Side-chain substitutions in a minibinder against a helix-turn-helix protein

The starting design is a 69-residue minibinder that rests two helices against its target, a helix-turn-helix type 11 domain-containing protein from Thermococcaceae. All structures and outcomes here are computed predictions, unverified by measurement.

Target sequence: MLVLLHSESASVHECLKTISELSKMKLPPQGKITTSKIKISTGAFLSISLALTIDLAHQYRPGIAAEYSVSGSKEKAIEELQEKLNSHITPDIEIVDFQLETYTTPVTRRTYAIGVIVFNKPRKVHSEDYMLQNRRKVLAKVLELLNYNPKALNISELARMFGVSRDTIYNDIQQIIKNVEV

Starting design: GLEAQIIETERQIDVASARVEGLSESLKYHRAILSPEAPEVEAMLIAASARFVRLEAREARLNLEYMAQ

Backbone model:
């Protein structure tokens, strides 16, 4: 199966949002990406093109992650981009390909860093350790919104959503808060 | 001047980006707690995102004009 995706925009935000939307529409729910070609072109417009081959006989979930960062230095922009891209990485993801591009604005000297990862996620039973890591990743993002004030959380509803005890959610929150202080 | 317009547009981008980020995190919160306010927050996020996109496109055009002179 061939899947072709293309987005071009003067807005980096819109370009990446379009790639995300196209991936949800065009990627099959099951299949393994076997080859990929990623093109990122910068200039007056950001252009992102992907050409993927997918083997439908596999029980994988194909995926695309696209992120960007903006910073006053190229090194900082790339470092921030790496953190954003790594937030999509779990132990069970198999990275097929990735591409990186940067450009710096002429007057304000800000560097945009744009990155795209192409991956496969195996459809296998997740270990308890994977489930714990994924749960804590989600809870950490929610807590950041709350400036690490857990009193705004509905712990009973979170326990129901994740299928764990209230004590498990409480312990997760305590670990997240402890790790932020370090 | 063109440089002044670029600097002002980028200031507006910073403000719009912060608003989009704040609304995005608020929407995640309201969805996580099953709040009835989530649709209203989503509508605000859509509007804020459209403004942010227009400002980014404006800066791209101005940067292109600057490089061409």
């Amino acid at each position: 199966m061939l899947v072709l995706l293309h987005s071009e925009s003067a807005s980096v935000h819109e370009c990446l949002k379009t790639i995300s939307e196209l991936s949800k529409m065009k990627l099959p729910p099951q299949g393994k990406i076997t080859t990929s070609k990623i093109k990122i072109s910068t200039g007056a417009f950001l252009s992102i093109s992907l050409a993927l081959t997918i083997d439908l006989a596999h029980q994988y979930r194909p995926g695309i992650a696209a992120e960007y960062s903006v910073s006053g230095s190229k090194e900082k922009a790339i470092e921030e981009l790496q953190e954003k891209l790594n937030s999509h990485i779990t132990p069970d993801i198999e990275i097929v390909d990735f591409q990186l591009e940067t450009y710096t604005t002429p007057v304000t000297r800000r560097t945009y860093a744009i990155g795209v990862i192409v991956f496969n996620k195996p459809r296998k039973v997740h270990s308890e350790d994977y489930m714990l890591q994924n749960r804590r990743k989600v809870l950490a993002k929610v807590l950041e919104l709350l400036n690490y004030n857990p009193k705004a959380l509905n712990i009973s509803e979170l326990a129901r959503m994740f299928g764990v005890s209230r004590d498990t959610i409480y312990n997760d929150i305590q670990q997240i808060i402890k790790n932020v202080e370090v | 001047g063109l440089e002044a317009q670029i600097i002002e547009t980028e200031r507006q981008i910073d403000v719009a980006s912060a608003r989009v980020e704040g609304l995005s995190e608020s929407l995640k919160y309201h969805r996580a707690i099953l709040s009835p306010e989530a649709p209203e927050v989503e509508a605000m996020l859509i509007a804020a995102s459209a403004r942010f996109v227009r400002l980014e496109a404006r800066e791209a055009r101005l940067n292109l004009e600057y490089m061409a002179q």

The binder's first helix lies along target V107, T108 and R110. Its second helix meets the target's A10 to E14 stretch, where a loop enters a helix, as well as target loop residues A44, P106 and V107. Each design below makes one substitution in the reference, meaning the best design so far, and is compared with it.

Could Y66E raise the binder's affinity for the target?

Prediction: No, it likely reduces binding greatly. In the second helix, Y66 rests against target P106 and V107, while the glutamate variant cannot be placed reliably. A charged side chain is probably a poor replacement for a ring covering this nonpolar loop.

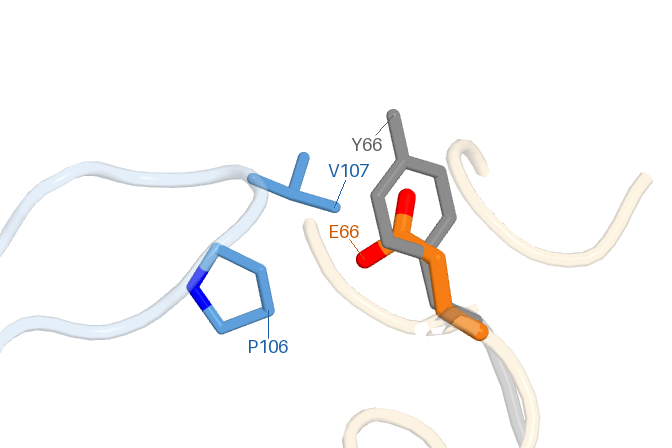
Y66E overlaid on the reference pose near target P106 and V107, with the old side chain gray, the new one orange and target residues blue. Here and below, any dashes link polar atoms that lie close in one sampled model; only those that persist from model to model count as bonds in the text.

Claim: the E10P design is a better binder than the reference. Agree or disagree?

Prediction: Disagree; it is expected to bind worse. First-helix E10 lies against target T108 and R110, hydrogen-bonding to the threonine and forming a salt bridge with the arginine. With proline, no dependable binding arrangement emerges. Proline cannot supply those bonds and may also distort the helix.

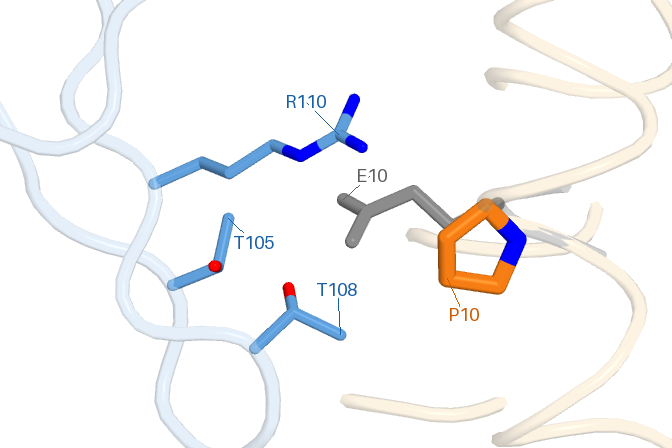
E10P overlaid on the reference pose, with target T105, T108 and R110.

Should E56K go into the affinity-maturation round?

Prediction: No; it seems to undermine binding severely. Second-helix E56 hydrogen-bonds to target S11 and the backbone of target V12 and H13, whereas the lysine variant's placement is uncertain. Backbone NH groups at the start of a helix welcome a carboxylate, so a positive charge is probably mismatched here.

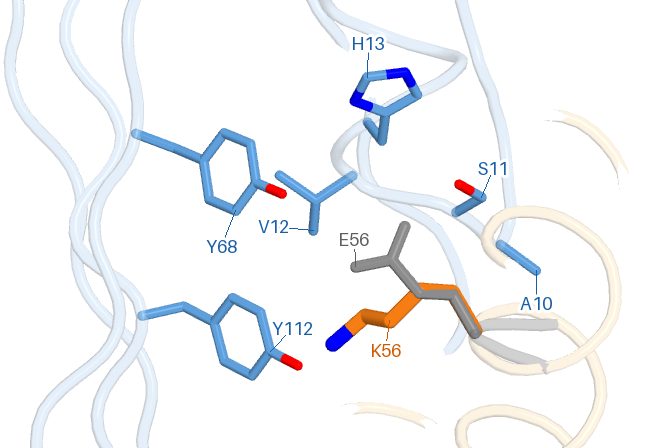
E56K overlaid on the reference pose, with target residues including S11, V12 and H13.

Could V53D strengthen the binder's hold on the target?

Prediction: Yes, it likely boosts binding. In the second helix, V53 simply sits against target S11 and E14. Aspartate keeps that contact and adds hydrogen bonds to target S11 and H13 and a salt bridge with target K17. These gains apparently outweigh the nearby negative charge of target E14. The V53D design becomes the reference.

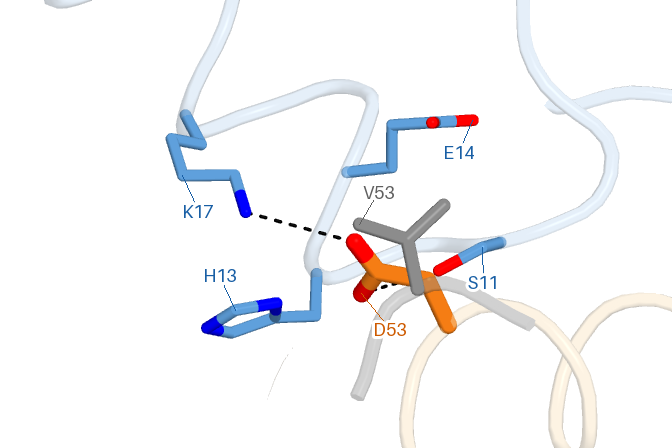
V53D with target S11, H13, E14 and K17.

Claim: the I33T design binds more tightly than the reference. Agree or disagree?

Prediction: Disagree; modelled binding is about equal. Neither isoleucine nor threonine makes lasting contact with the target from this first-helix position, which probably explains the indifference. The reference keeps I33.

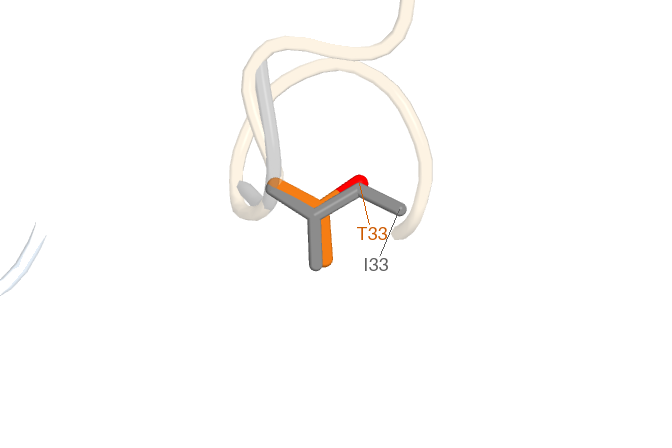
I33T with the reference binder overlaid on the new pose and no target residue close enough to draw.

Does A60L belong in the affinity-maturation round?

Prediction: No; it seems to weaken binding. Second-helix A60 touches target A10. Leucine also reaches target F45, and binder E56 gains a hydrogen bond to target Y68. These added contacts do not explain the decline, though the larger side chain may fit awkwardly.

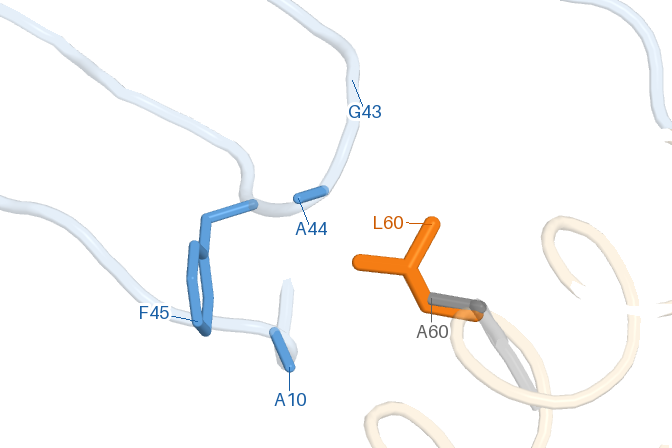
A60L with target A10, G43, A44 and F45.

Could A57L boost affinity for the target?

Prediction: No, binding likely falls sharply. Second-helix A57 only grazes target A10 and S11, and leucine makes similarly faint contact with target S11 and E14. Elsewhere, binder F52 loses target H13, while binder D53 loses its hydrogen bond to target S11 and its packing against target E14. The extra bulk may shift the helix, and new contacts from binder A60, L64 and M67 apparently fail to compensate.

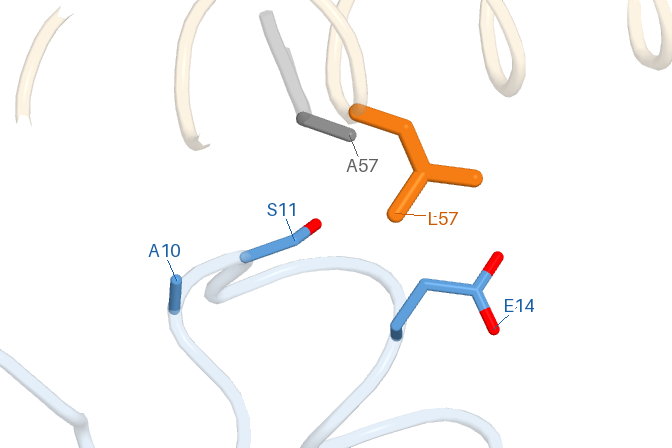
A57L with target A10, S11 and E14.

Claim: the D14W design outperforms the reference. Agree or disagree?

Prediction: Disagree; its computed binding is weaker. The binder's D14, in the first helix, forms a salt bridge with target R110, while tryptophan finds no stable partner. Losing the charge pair is the probable cost.

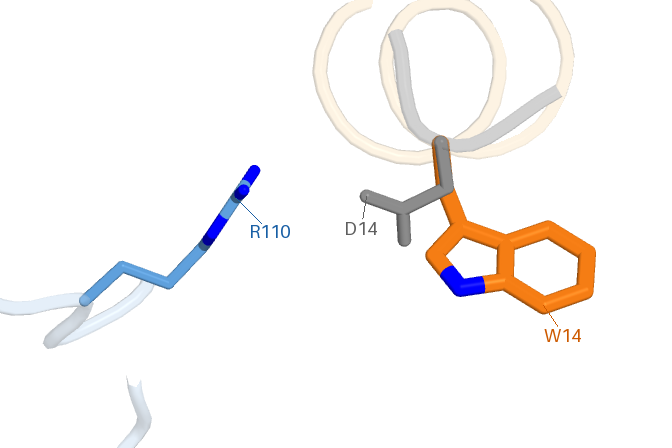
D14W with target R110.

Should F52L be included in affinity maturation?

Prediction: Yes; it seems to improve binding. Both side chains lean on target H13 from the second helix. With leucine, binder D53 gains a hydrogen bond to the backbone of target E14, binder E56 bonds to target Y68, and binder E59 settles against target Y112. The smaller nonpolar residue may let its neighbors seat better. F52L joins V53D in the reference.

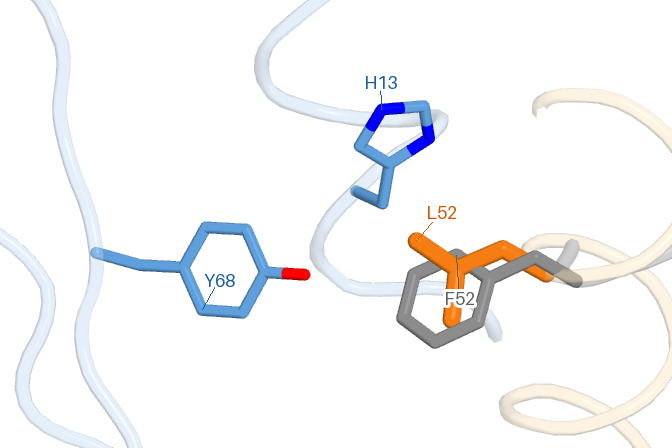
F52L with target H13 and Y68.

Could I6T tighten binding to the target?

Prediction: No, binding likely stays level. First-helix I6 contacts target V107, and so does threonine, whose similarly branched shape seems sufficient. The reference retains I6.

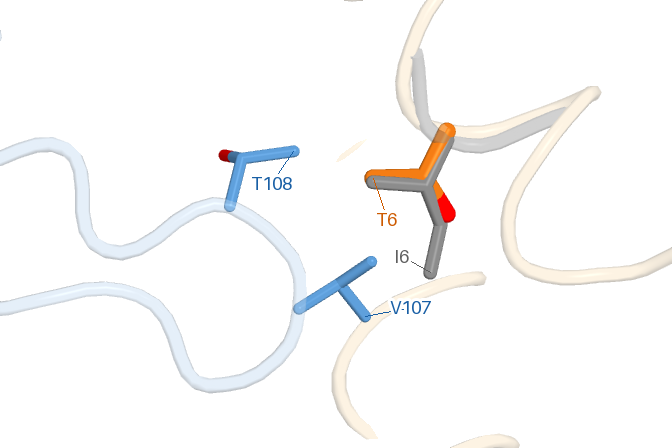
I6T with target V107 and T108.

Claim: the E10L design is a stronger binder than the reference. Agree or disagree?

Prediction: Disagree; it is expected to bind far worse. Leucine still lies against target T108 and R110, but the glutamate's hydrogen bond and salt bridge are gone. This suggests that the position depends on polar bonding, which packing alone cannot replace.

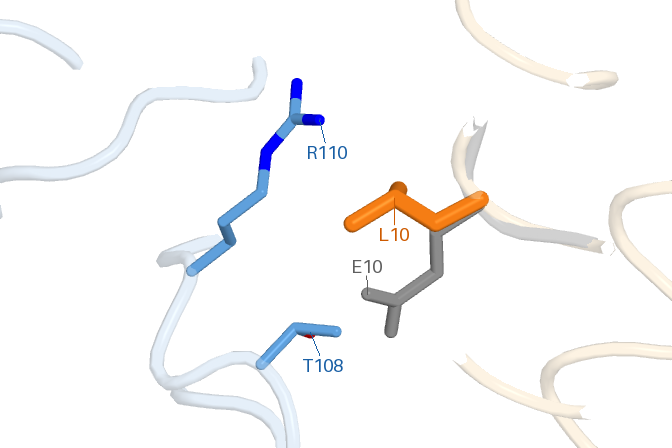
E10L near target T108 and R110, with the reference binder overlaid on the new pose.

Should L64A go into the affinity-maturation round?

Prediction: Optional; binding seems unaffected. Shortening second-helix L64 removes its contact with target A44, while a salt bridge appears between binder E21 and target K84. Either the leucine contributes little or the new pairing offsets its loss. L64 stays in the reference.

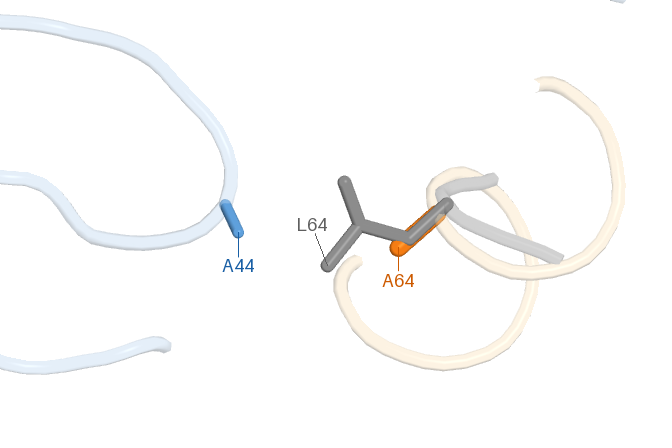
L64A with target A44.

Could D53Y increase the binder's affinity?

Prediction: No, it likely weakens binding greatly. The aspartate's bonds to target S11, H13, E14 and K17 disappear, and the binder sits differently, with tyrosine against target M131, R135, F162 and V164 and hydrogen-bonded to that arginine. A bulky, uncharged ring probably suits the original polar site poorly.

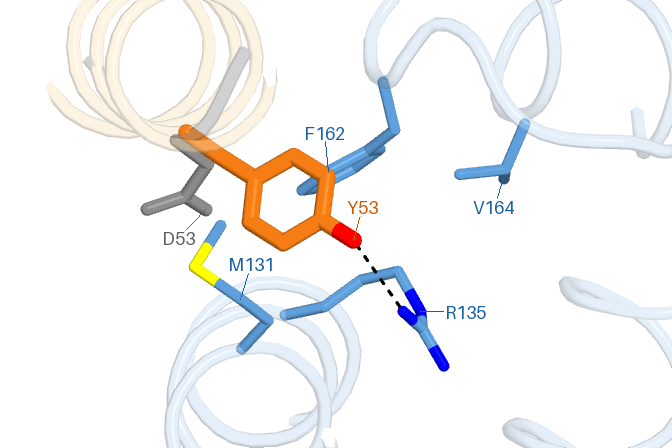
D53Y near target M131, R135, F162 and V164, with the reference binder overlaid on the new pose.

Claim: the E56I design binds better than the reference. Agree or disagree?

Prediction: Disagree; modelled binding is much worse. Binder E56 hydrogen-bonds to target S11 and Y68 and the backbone of target V12 and H13. With isoleucine, the complex has no trustworthy arrangement. Since lysine also fares badly here, the carboxylate's ability to accept hydrogen bonds is probably what matters.

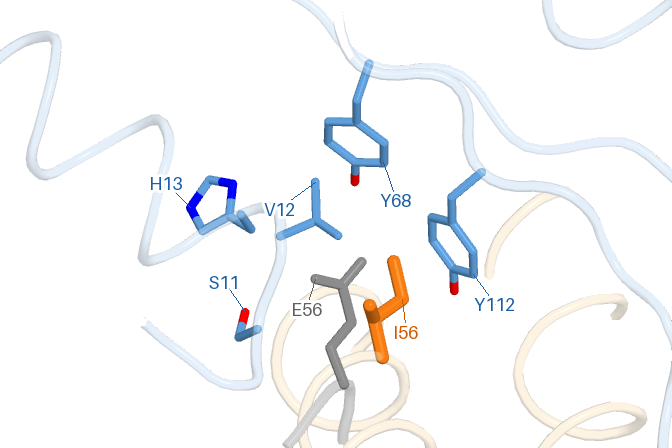
E56I with target S11, V12, H13, Y68 and Y112.

Is E59W worth taking into affinity maturation?

Prediction: No; it seems to damage binding badly. Second-helix E59 touches and hydrogen-bonds to Y112 on a target strand. Tryptophan rests on target T105 instead, and binder E56 loses its bond to target Y68. The new packing appears a poor trade for the bonds to these tyrosines.

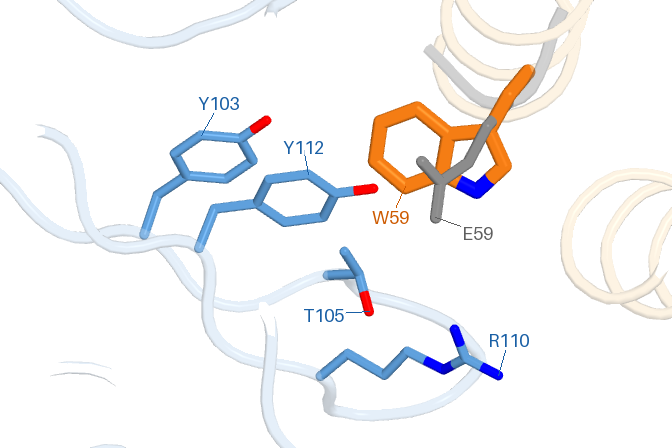
E59W with target Y103, T105, R110 and Y112.

Could L52N improve affinity for the target?

Prediction: No, binding likely drops steeply. Binder L52 sits against target H13, whereas asparagine merely brushes target H13 and Y68, and binder E59 loses its packing against target Y112. Taken with phenylalanine, this suggests that the position needs nonpolar bulk, preferably of moderate size.

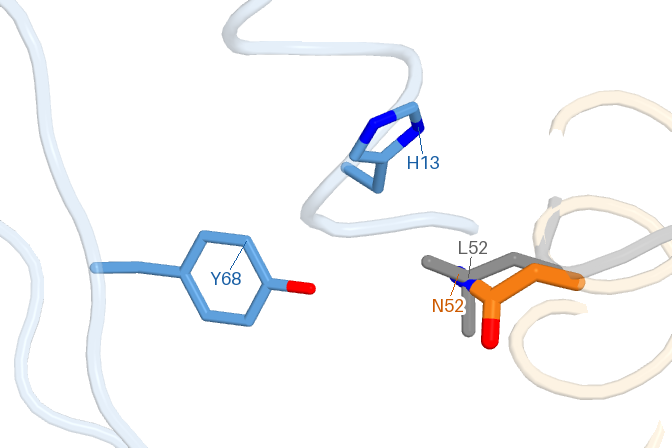
L52N with target H13 and Y68.

The best design in the series carries V53D and F52L. It is predicted to bind far better than the starting design, and its interface is modelled with confidence.

Final design: GLEAQIIETERQIDVASARVEGLSESLKYHRAILSPEAPEVEAMLIAASARLDRLEAREARLNLEYMAQ

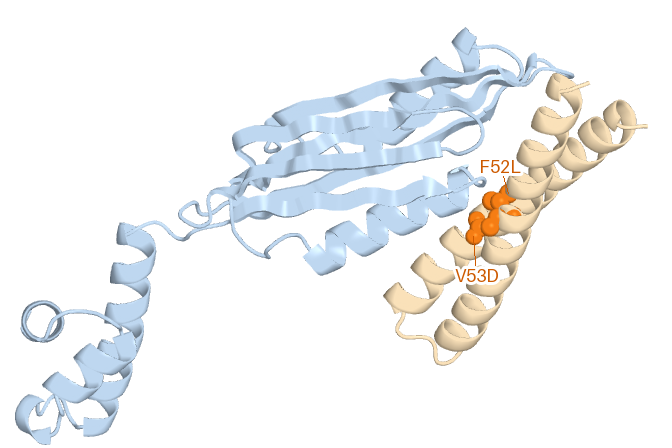
The whole final complex, with the target pale blue, the binder pale orange and the side chains from F52L and V53D as orange spheres.

The predictions favor a binder that brings acidic side chains to the target's polar groups. Binder D53 and E56 engage the start of the target helix around H13, binder E59 pairs with target Y112, and binder E10 and D14 meet target R110. Nonpolar contact is favored from a leucine at binder position 52, against target H13, and from the ring of binder Y66, over target P106 and V107.

On the binder, positions 57 and 60 fare better as alanine than as leucine, while positions 6, 33 and 64 tolerate the smaller residues tried. The predictions argue against proline at position 10, against asparagine at 52 or glutamate at 66, and against trading the bonded carboxylates for hydrophobic or positive side chains, even when the replacement still touches the target.